# Substitutions in a nanobody against an SCO4402 family protein

The target was an SCO4402 family protein from the Brucella/Ochrobactrum group.

Target sequence: MINNDLKYPSMREELLRSLLELSDPEYQRNKWLPENSSNGVPESNLDYSVHFLFDDTSLSTSPEKCIGWFLKDECEAKLVFEVSQRLSDIFMKYGTELEDRDYIQLPEWVDVVRKAKFAYDAIK

Starting nanobody, numbered sequentially along its chain: QVQLVESGGGLVQPGGRLRLSCAASGFILILYTMQWYRQSPGTERELVAAIRGVEGTTDYGDSVKGRFTISRDNAKTTVYLEMNSLKPEDTATYYCSATLRRRQYWGRGTQVTVSS

Co-folded model of the target and the binder:
Amino acid sequence: MINNDLKYPSMREELLRSLLELSDPEYQRNKWLPENSSNGVPESNLDYSVHFLFDDTSLSTSPEKCIGWFLKDECEAKLVFEVSQRLSDIFMKYGTELEDRDYIQLPEWVDVVRKAKFAYDAIK
Amino acid sequence: QVQLVESGGGLVQPGGRLRLSCAASGFILILYTMQWYRQSPGTERELVAAIRGVEGTTDYGDSVKGRFTISRDNAKTTVYLEMNSLKPEDTATYYCSATLRRRQYWGRGTQVTVSS
Repeated sequence: MINNDLKYPSMREELLRSLLELSDPEYQRNKWLPENSSNGVPESNLDYSVHFLFDDTSLSTSPEKCIGWFLKDECEAKLVFEVSQRLSDIFMKYGTELEDRDYIQLPEWVDVVRKAKFAYDAIK
Repeated sequence: QVQLVESGGGLVQPGGRLRLSCAASGFILILYTMQWYRQSPGTERELVAAIRGVEGTTDYGDSVKGRFTISRDNAKTTVYLEMNSLKPEDTATYYCSATLRRRQYWGRGTQVTVSS
């Protein structure tokens, strides 16, 4: 399936934004954390990506349903599913209520960053 | 797409029992705090019971403790509220809720009426 045939290309742009943010520790430190924002209100946060992956789409449960809509094939679906699974593993181990600064400092956070980068490069 | 559908409400006599079900779809159940709330006309919605975490940690409102039991079946993606020793003051609309990181989703509710 070629890019121009996708039924929901704006959702693909939202996916790419989420993956780019998750793949970029410098962006996370600078744009997610209130203490590094000039007015104490961060421009983004972990929740935008979490809700996109877990609530707003089927990417974390049935990513194959997104093929033809905003994913091209099963390869893309598996790569995005892997990102959601690394996040799920962290939430199962540490709970869902830590602050963003605490999640990005976890040893396991490296795996989220790596999987997000891999998915981003394949989908961009 | 989080979806929550309650069922099992109805009319019951004092001292009776009911089991409410909340069929959940569109999300990974164990990552969410699942709750039952209730509301009577003219009152604020109150927390009845919650279940959270991989271990299934539960919490209850004081007025239902010892009488109500929340549980979940992860394979069926369903949350239950077992209600025993029902009293007229338990009469309310009961709502299933799912919460993940400051975002909360609600079902449409099911009516429980305990006749005095």

Every structure and outcome here was predicted by computation, and none was measured.

## Trial 1: p.Arg101Tyr

We began in the binder's CDR3 with p.Arg101Tyr, and predicted binding was far weaker. The arginine had formed salt bridges with target Asp47 and Asp100 and hydrogen bonds to the backbone of Thr96 and Leu98. With tyrosine, the complex could not be modelled reliably. A neutral ring presumably could not stand in for a cation linking two acids.

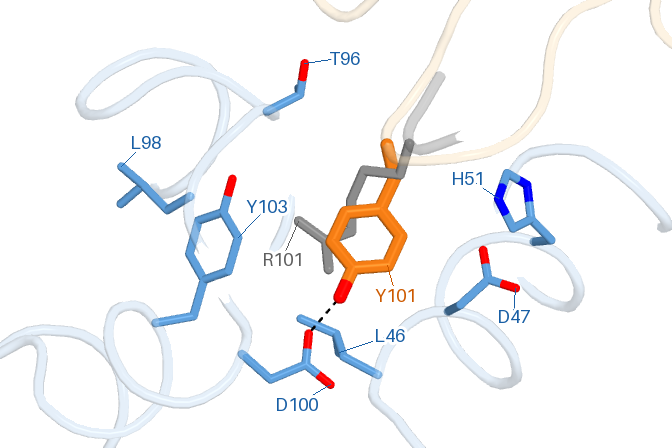
Here is p.Arg101Tyr, with the old side chain gray, the new one orange and target residues, including Asp47 and Asp100, blue. These views use one predicted model apiece and draw its polar contacts as dashes; the text counts only contacts that most of the models share.

## Trial 2: p.Val54Pro

In CDR2, p.Val54Pro left the modelled interaction about the same. Both small, nonpolar side chains rested against target Met92, and the parent sequence kept its valine.

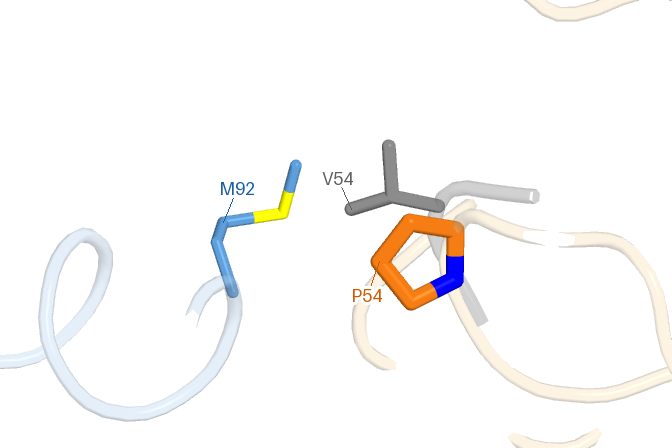
The p.Val54Pro site is shown beside target Met92.

## Trial 3: p.Ile30Arg

The CDR1 substitution p.Ile30Arg came out behind in the prediction. Arginine still lay against target Met92, but binder Leu31 lost its contact with target Ser88. A long, charged residue may have fitted poorly beside methionine and unsettled its neighbour.

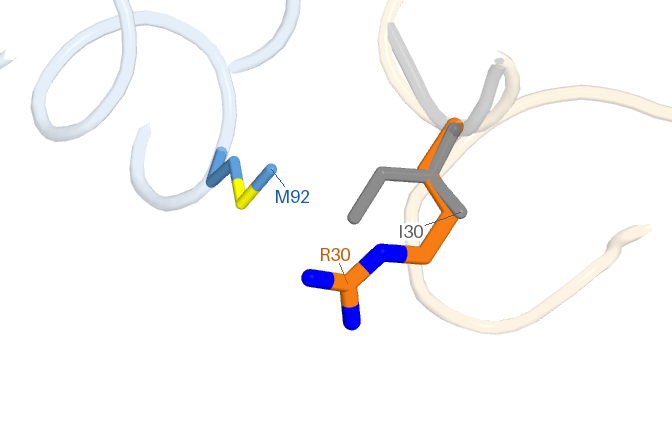
Target Met92 appears with p.Ile30Arg.

## Trial 4: p.Arg103Thr

With p.Arg103Thr in CDR3, the modelled interaction got weaker. Threonine kept the packing against target His51 and added a hydrogen bond to it, but the salt bridge to target Asp56 was gone. The new bond apparently did not make up for the lost charge pair.

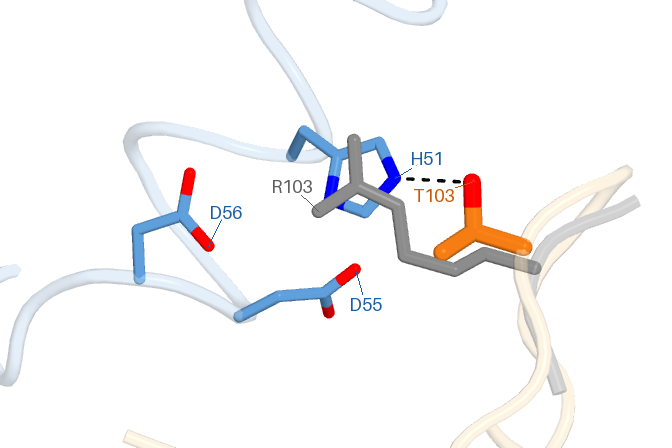
This view shows p.Arg103Thr with target His51, Asp55 and Asp56.

## Trial 5: p.Ile30Val

Predicted binding was essentially unchanged by p.Ile30Val. The shorter valine only grazed target Met92, which suggested that close packing here mattered less than staying nonpolar. Isoleucine was retained.

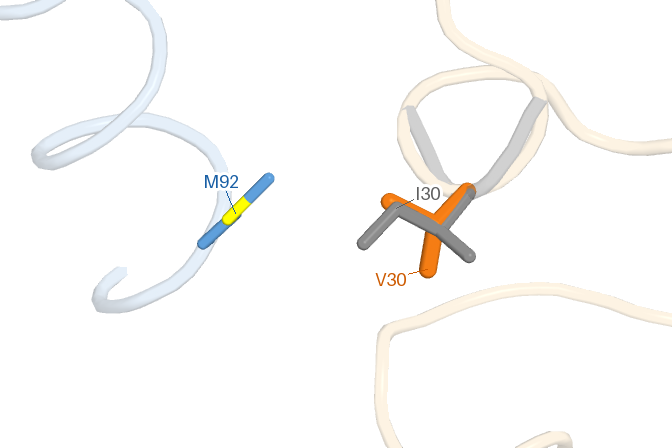
The p.Ile30Val substitution is drawn next to target Met92.

## Trial 6: p.Gly53Gln

Next came p.Gly53Gln in CDR2, and predicted binding was stronger. Glycine had made no lasting contact, whereas glutamine reached a target loop, lay against Thr96 and hydrogen-bonded to both its side chain and its backbone. Binder Leu31 also gained contact with target Phe91, and binder Arg52 formed a salt bridge with target Glu97. The amide probably helped anchor CDR2 to the loop. This variant became the parent sequence.

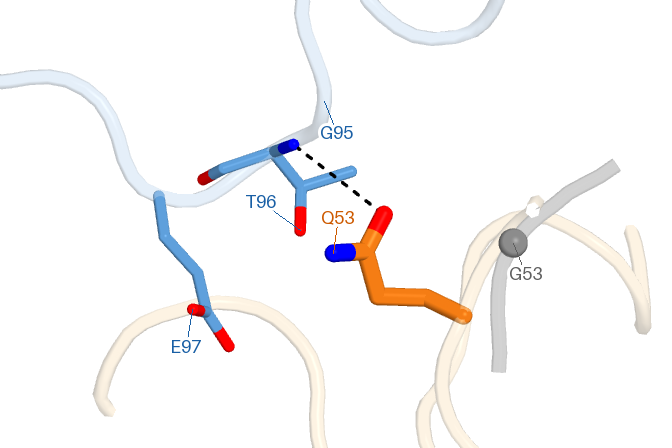
Target Gly95, Thr96 and Glu97 accompany p.Gly53Gln.

## Trial 7: p.Tyr105Phe

The CDR3 substitution p.Tyr105Phe came out level with the new parent sequence in the prediction. The ring still met target Asp55 but lost its hydrogen bond. Binder Val2 also let go of Asp55, while binder Arg101 gained contacts with target His51 and Thr96. The hydroxyl seemed dispensable, though tyrosine stayed.

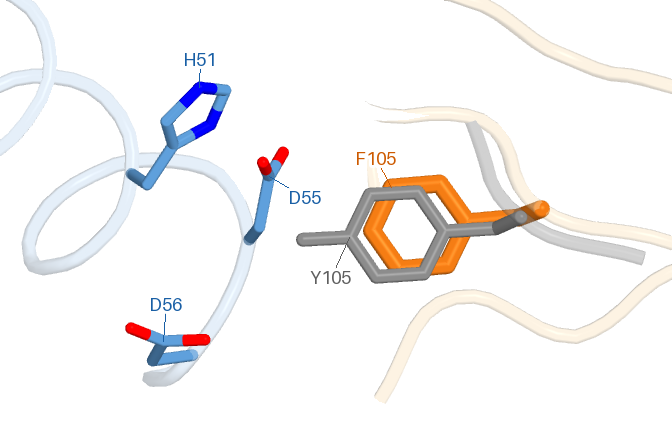
Here p.Tyr105Phe is seen with target His51, Asp55 and Asp56.

## Trial 8: p.Leu31Met

The modelled interaction got weaker with p.Leu31Met in CDR1. Leucine had touched target Phe54, Phe91 and Met92, a hydrophobic patch formed by helices. Methionine kept only the two phenylalanines, and binder Gln53 lost its bond to the backbone of target Thr96. Added contacts from binder Arg101 did not compensate. The flexible, unbranched chain probably filled the patch less well.

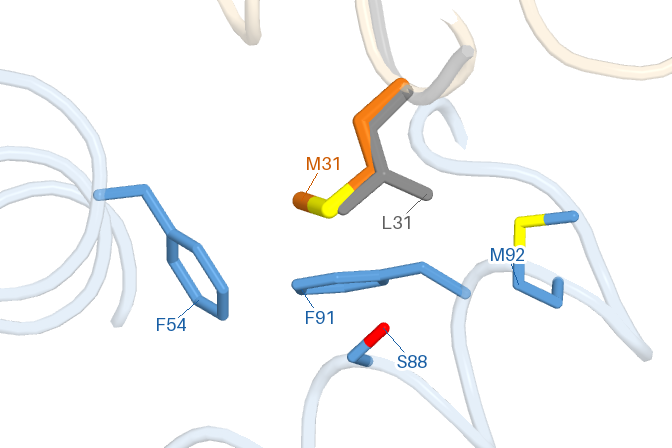
The view of p.Leu31Met includes target Phe54, Phe91 and Met92.

## Trial 9: p.Arg103His

Back in CDR3, p.Arg103His fell behind the parent sequence in the prediction. Like threonine, histidine stayed against target His51 but made no salt bridge with Asp56. Two shorter, largely neutral replacements now pointed to the value of arginine's reach and charge.

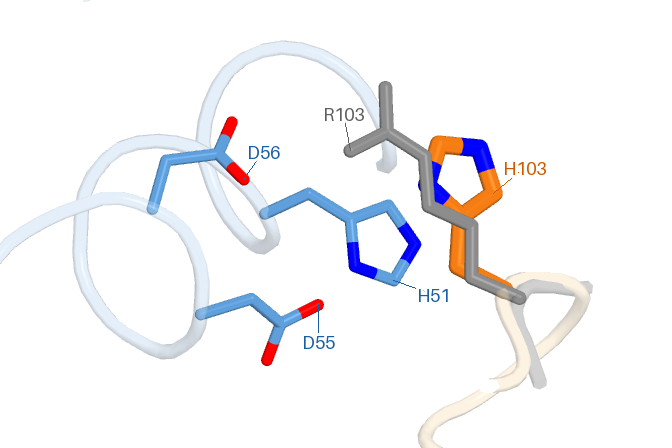
Target His51, Asp55 and Asp56 are drawn around p.Arg103His.

## Trial 10: p.Arg101Gln

After p.Arg101Gln, predicted binding was much weaker. As with tyrosine, no dependable bound arrangement emerged. Glutamine could offer hydrogen bonds but no charge, so the salt bridges to target Asp47 and Asp100 were the likeliest missing ingredient.

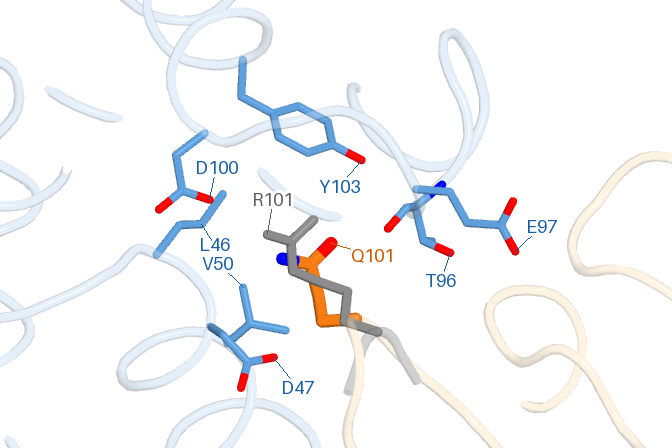
This close-up places p.Arg101Gln among target Asp47, Thr96 and Asp100.

## Trial 11: p.Arg52Lys

In CDR2, p.Arg52Lys made little difference to predicted binding. Lysine preserved the salt bridge with target Glu97, so either long, basic side chain seemed to serve. The parent sequence kept arginine.

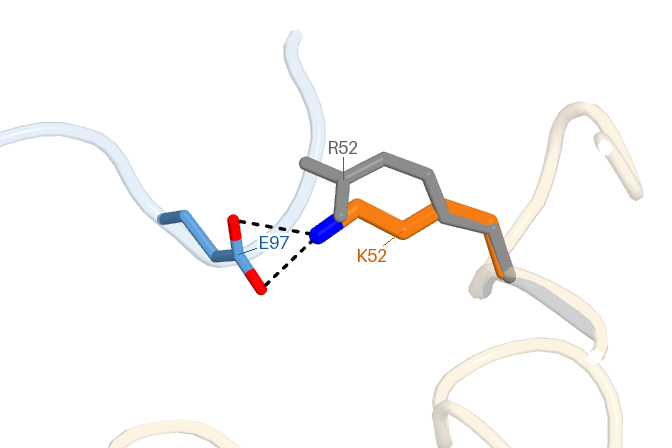
The p.Arg52Lys site appears with target Glu97.

## Trial 12: p.Leu100Gln

The CDR3 variant p.Leu100Gln came out behind in the prediction. Leucine had rested on target Val50, His51 and Thr96. Glutamine lost the His51 contact and added a hydrogen bond to Thr96. Placing a polar amide beside Val50 may have cost more than that bond returned.

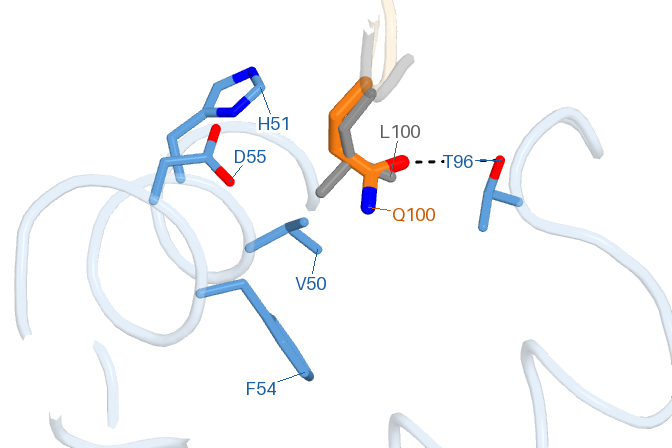
Here is p.Leu100Gln with target Val50, His51 and Thr96.

## Trial 13: p.Arg52Gly

With p.Arg52Gly, the modelled interaction got far weaker. The salt bridge to target Glu97 vanished, and glycine made no consistent contact in its place. The losses spread: binder Leu31 left target Phe91, and binder Val2 and Tyr32 lost hydrogen bonds to the backbone of target Asp55 and Phe54, respectively. Beyond removing a charge, glycine may have loosened CDR2 and shifted how the nanobody sat.

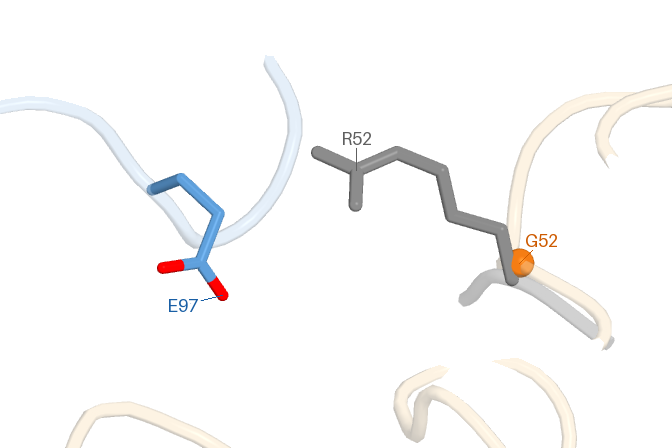
Target Glu97 is shown alongside p.Arg52Gly.

## Trial 14: p.Leu100Ile

The substitution p.Leu100Ile came out ahead in the prediction. Isoleucine kept target Val50 and Thr96 and gave up His51, which now hydrogen-bonded to the backbone of binder Arg101. That bond had also appeared with glutamine at this position, so it could not explain the gain alone. A nonpolar side chain branched near the backbone perhaps fitted better. Ile100 joined Gln53 in the parent sequence.

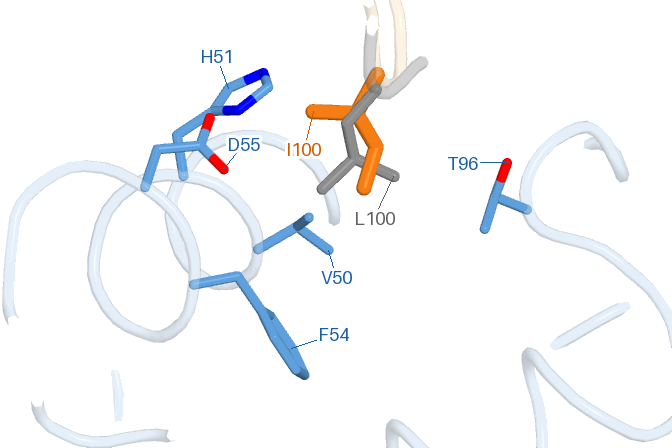
The view of p.Leu100Ile includes target Val50, His51 and Thr96.

## Trial 15: p.Ile100Pro

At the same position, p.Ile100Pro made predicted binding far weaker. Proline touched target His51 in place of Val50 and Thr96, and binder Gln53 lost a hydrogen bond to Thr96. The ring probably lacked isoleucine's reach and constrained the backbone right beside binder Arg101.

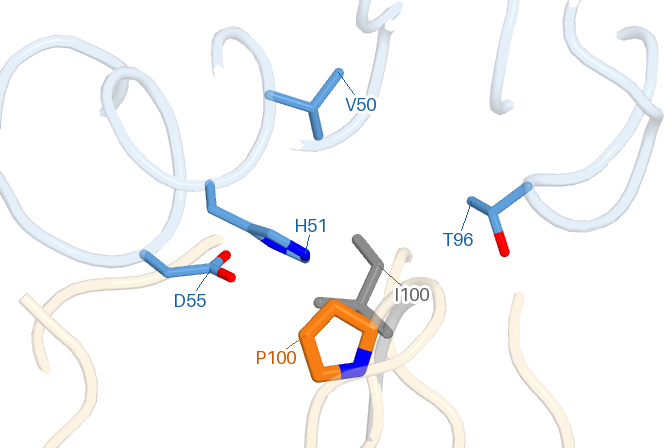
This close-up shows p.Ile100Pro near target Val50, His51 and Thr96.

## Trial 16: p.Gln53Asn

Predicted binding was weaker with p.Gln53Asn. One methylene shorter, asparagine kept a hydrogen bond to target Thr96 but lost the packing and the bond to its backbone. Binder Arg52 and Ile100 also parted from target Glu97 and Val50, respectively. The amide seemed to need glutamine's length to engage the loop fully.

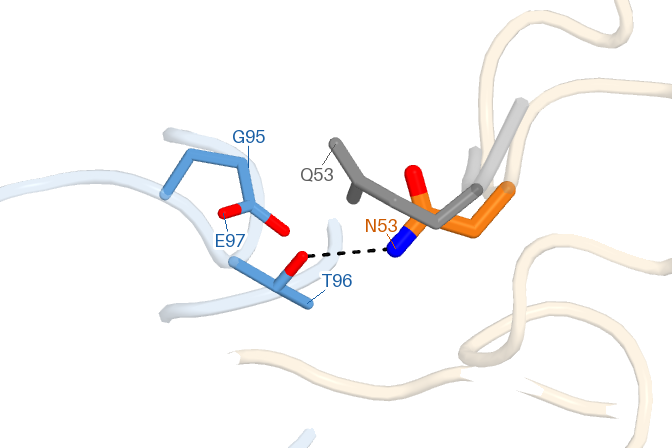
Target Gly95, Thr96 and Glu97 are drawn with p.Gln53Asn.

## Trial 17: p.Tyr32Phe

In CDR1, p.Tyr32Phe left the modelled interaction roughly where it had been. Hydrogen bonds to target Asp55 and the Phe54 backbone disappeared, while the ring stayed against Asp55. As at binder position 105, the hydroxyl appeared to add little overall. The substitution was not carried forward.

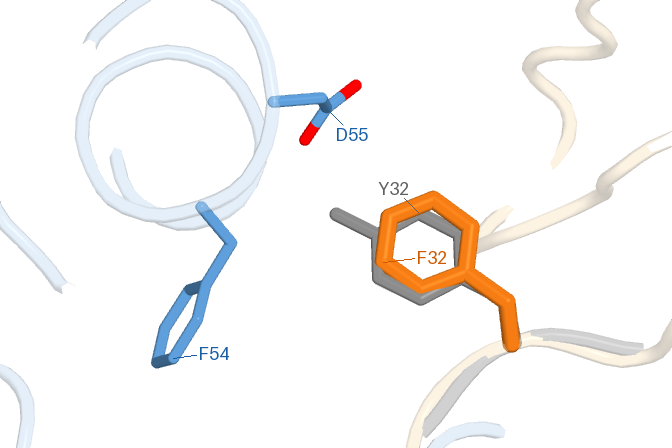
Here p.Tyr32Phe is seen beside target Phe54 and Asp55.

## Trial 18: p.Leu31Phe

The modelled interaction got stronger with p.Leu31Phe. Phenylalanine kept target Phe54, Phe91 and Met92, added Ser88 and Thr96, and hydrogen-bonded to Thr96 through its own backbone. Binder Ile28 gained target Thr61, and binder Gln53 gained target Gly95 and Glu97. The larger, rigid ring probably filled the hydrophobic patch better than leucine or methionine.

The gain came despite the loss of two backbone hydrogen bonds at the binder's N-terminus and of the salt bridge from binder Arg52 to target Glu97, so that bridge was apparently not essential. Phe31 was kept.

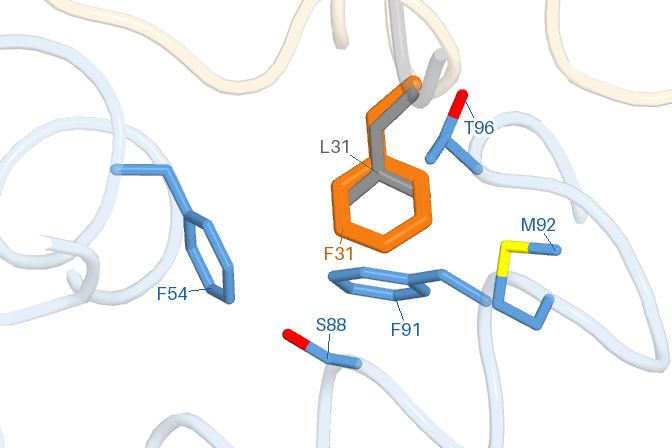
Target Phe54, Ser88, Phe91, Met92 and Thr96 appear with p.Leu31Phe.

## p.Leu31Phe/p.Gly53Gln/p.Leu100Ile

The best design overall carried p.Leu31Phe/p.Gly53Gln/p.Leu100Ile, one substitution in each CDR, and its predicted binding was far stronger than that of the starting nanobody.

Final sequence: QVQLVESGGGLVQPGGRLRLSCAASGFILIFYTMQWYRQSPGTERELVAAIRQVEGTTDYGDSVKGRFTISRDNAKTTVYLEMNSLKPEDTATYYCSATIRRRQYWGRGTQVTVSS

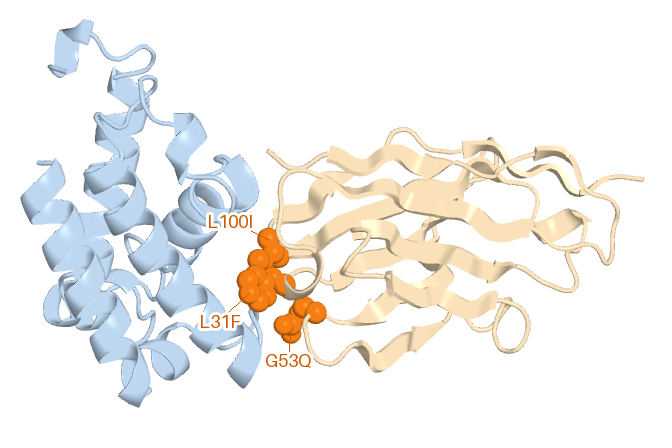
The whole final complex is shown with the target pale blue, the binder pale orange and the side chains of p.Leu31Phe/p.Gly53Gln/p.Leu100Ile as orange spheres.

So what did this target want from a binder? The predictions favored positive charge in CDR3, above all Arg101 between target Asp47 and Asp100, and also Arg103 reaching target Asp56. They favored nonpolar side chains of a particular shape, with an aromatic ring at binder position 31 on the hydrophobic patch and isoleucine at 100 against target Val50. At binder position 53 they preferred an amide long enough to bond to both the side chain and the backbone of target Thr96.

Taken singly, conservative changes at binder positions 30, 32, 52 and 105 were tolerated, as was proline at 54. The predictions argued against replacing the arginines at 101 or 103, shortening Gln53, and introducing arginine at 30, methionine at 31, glycine at 52, or glutamine or proline at 100.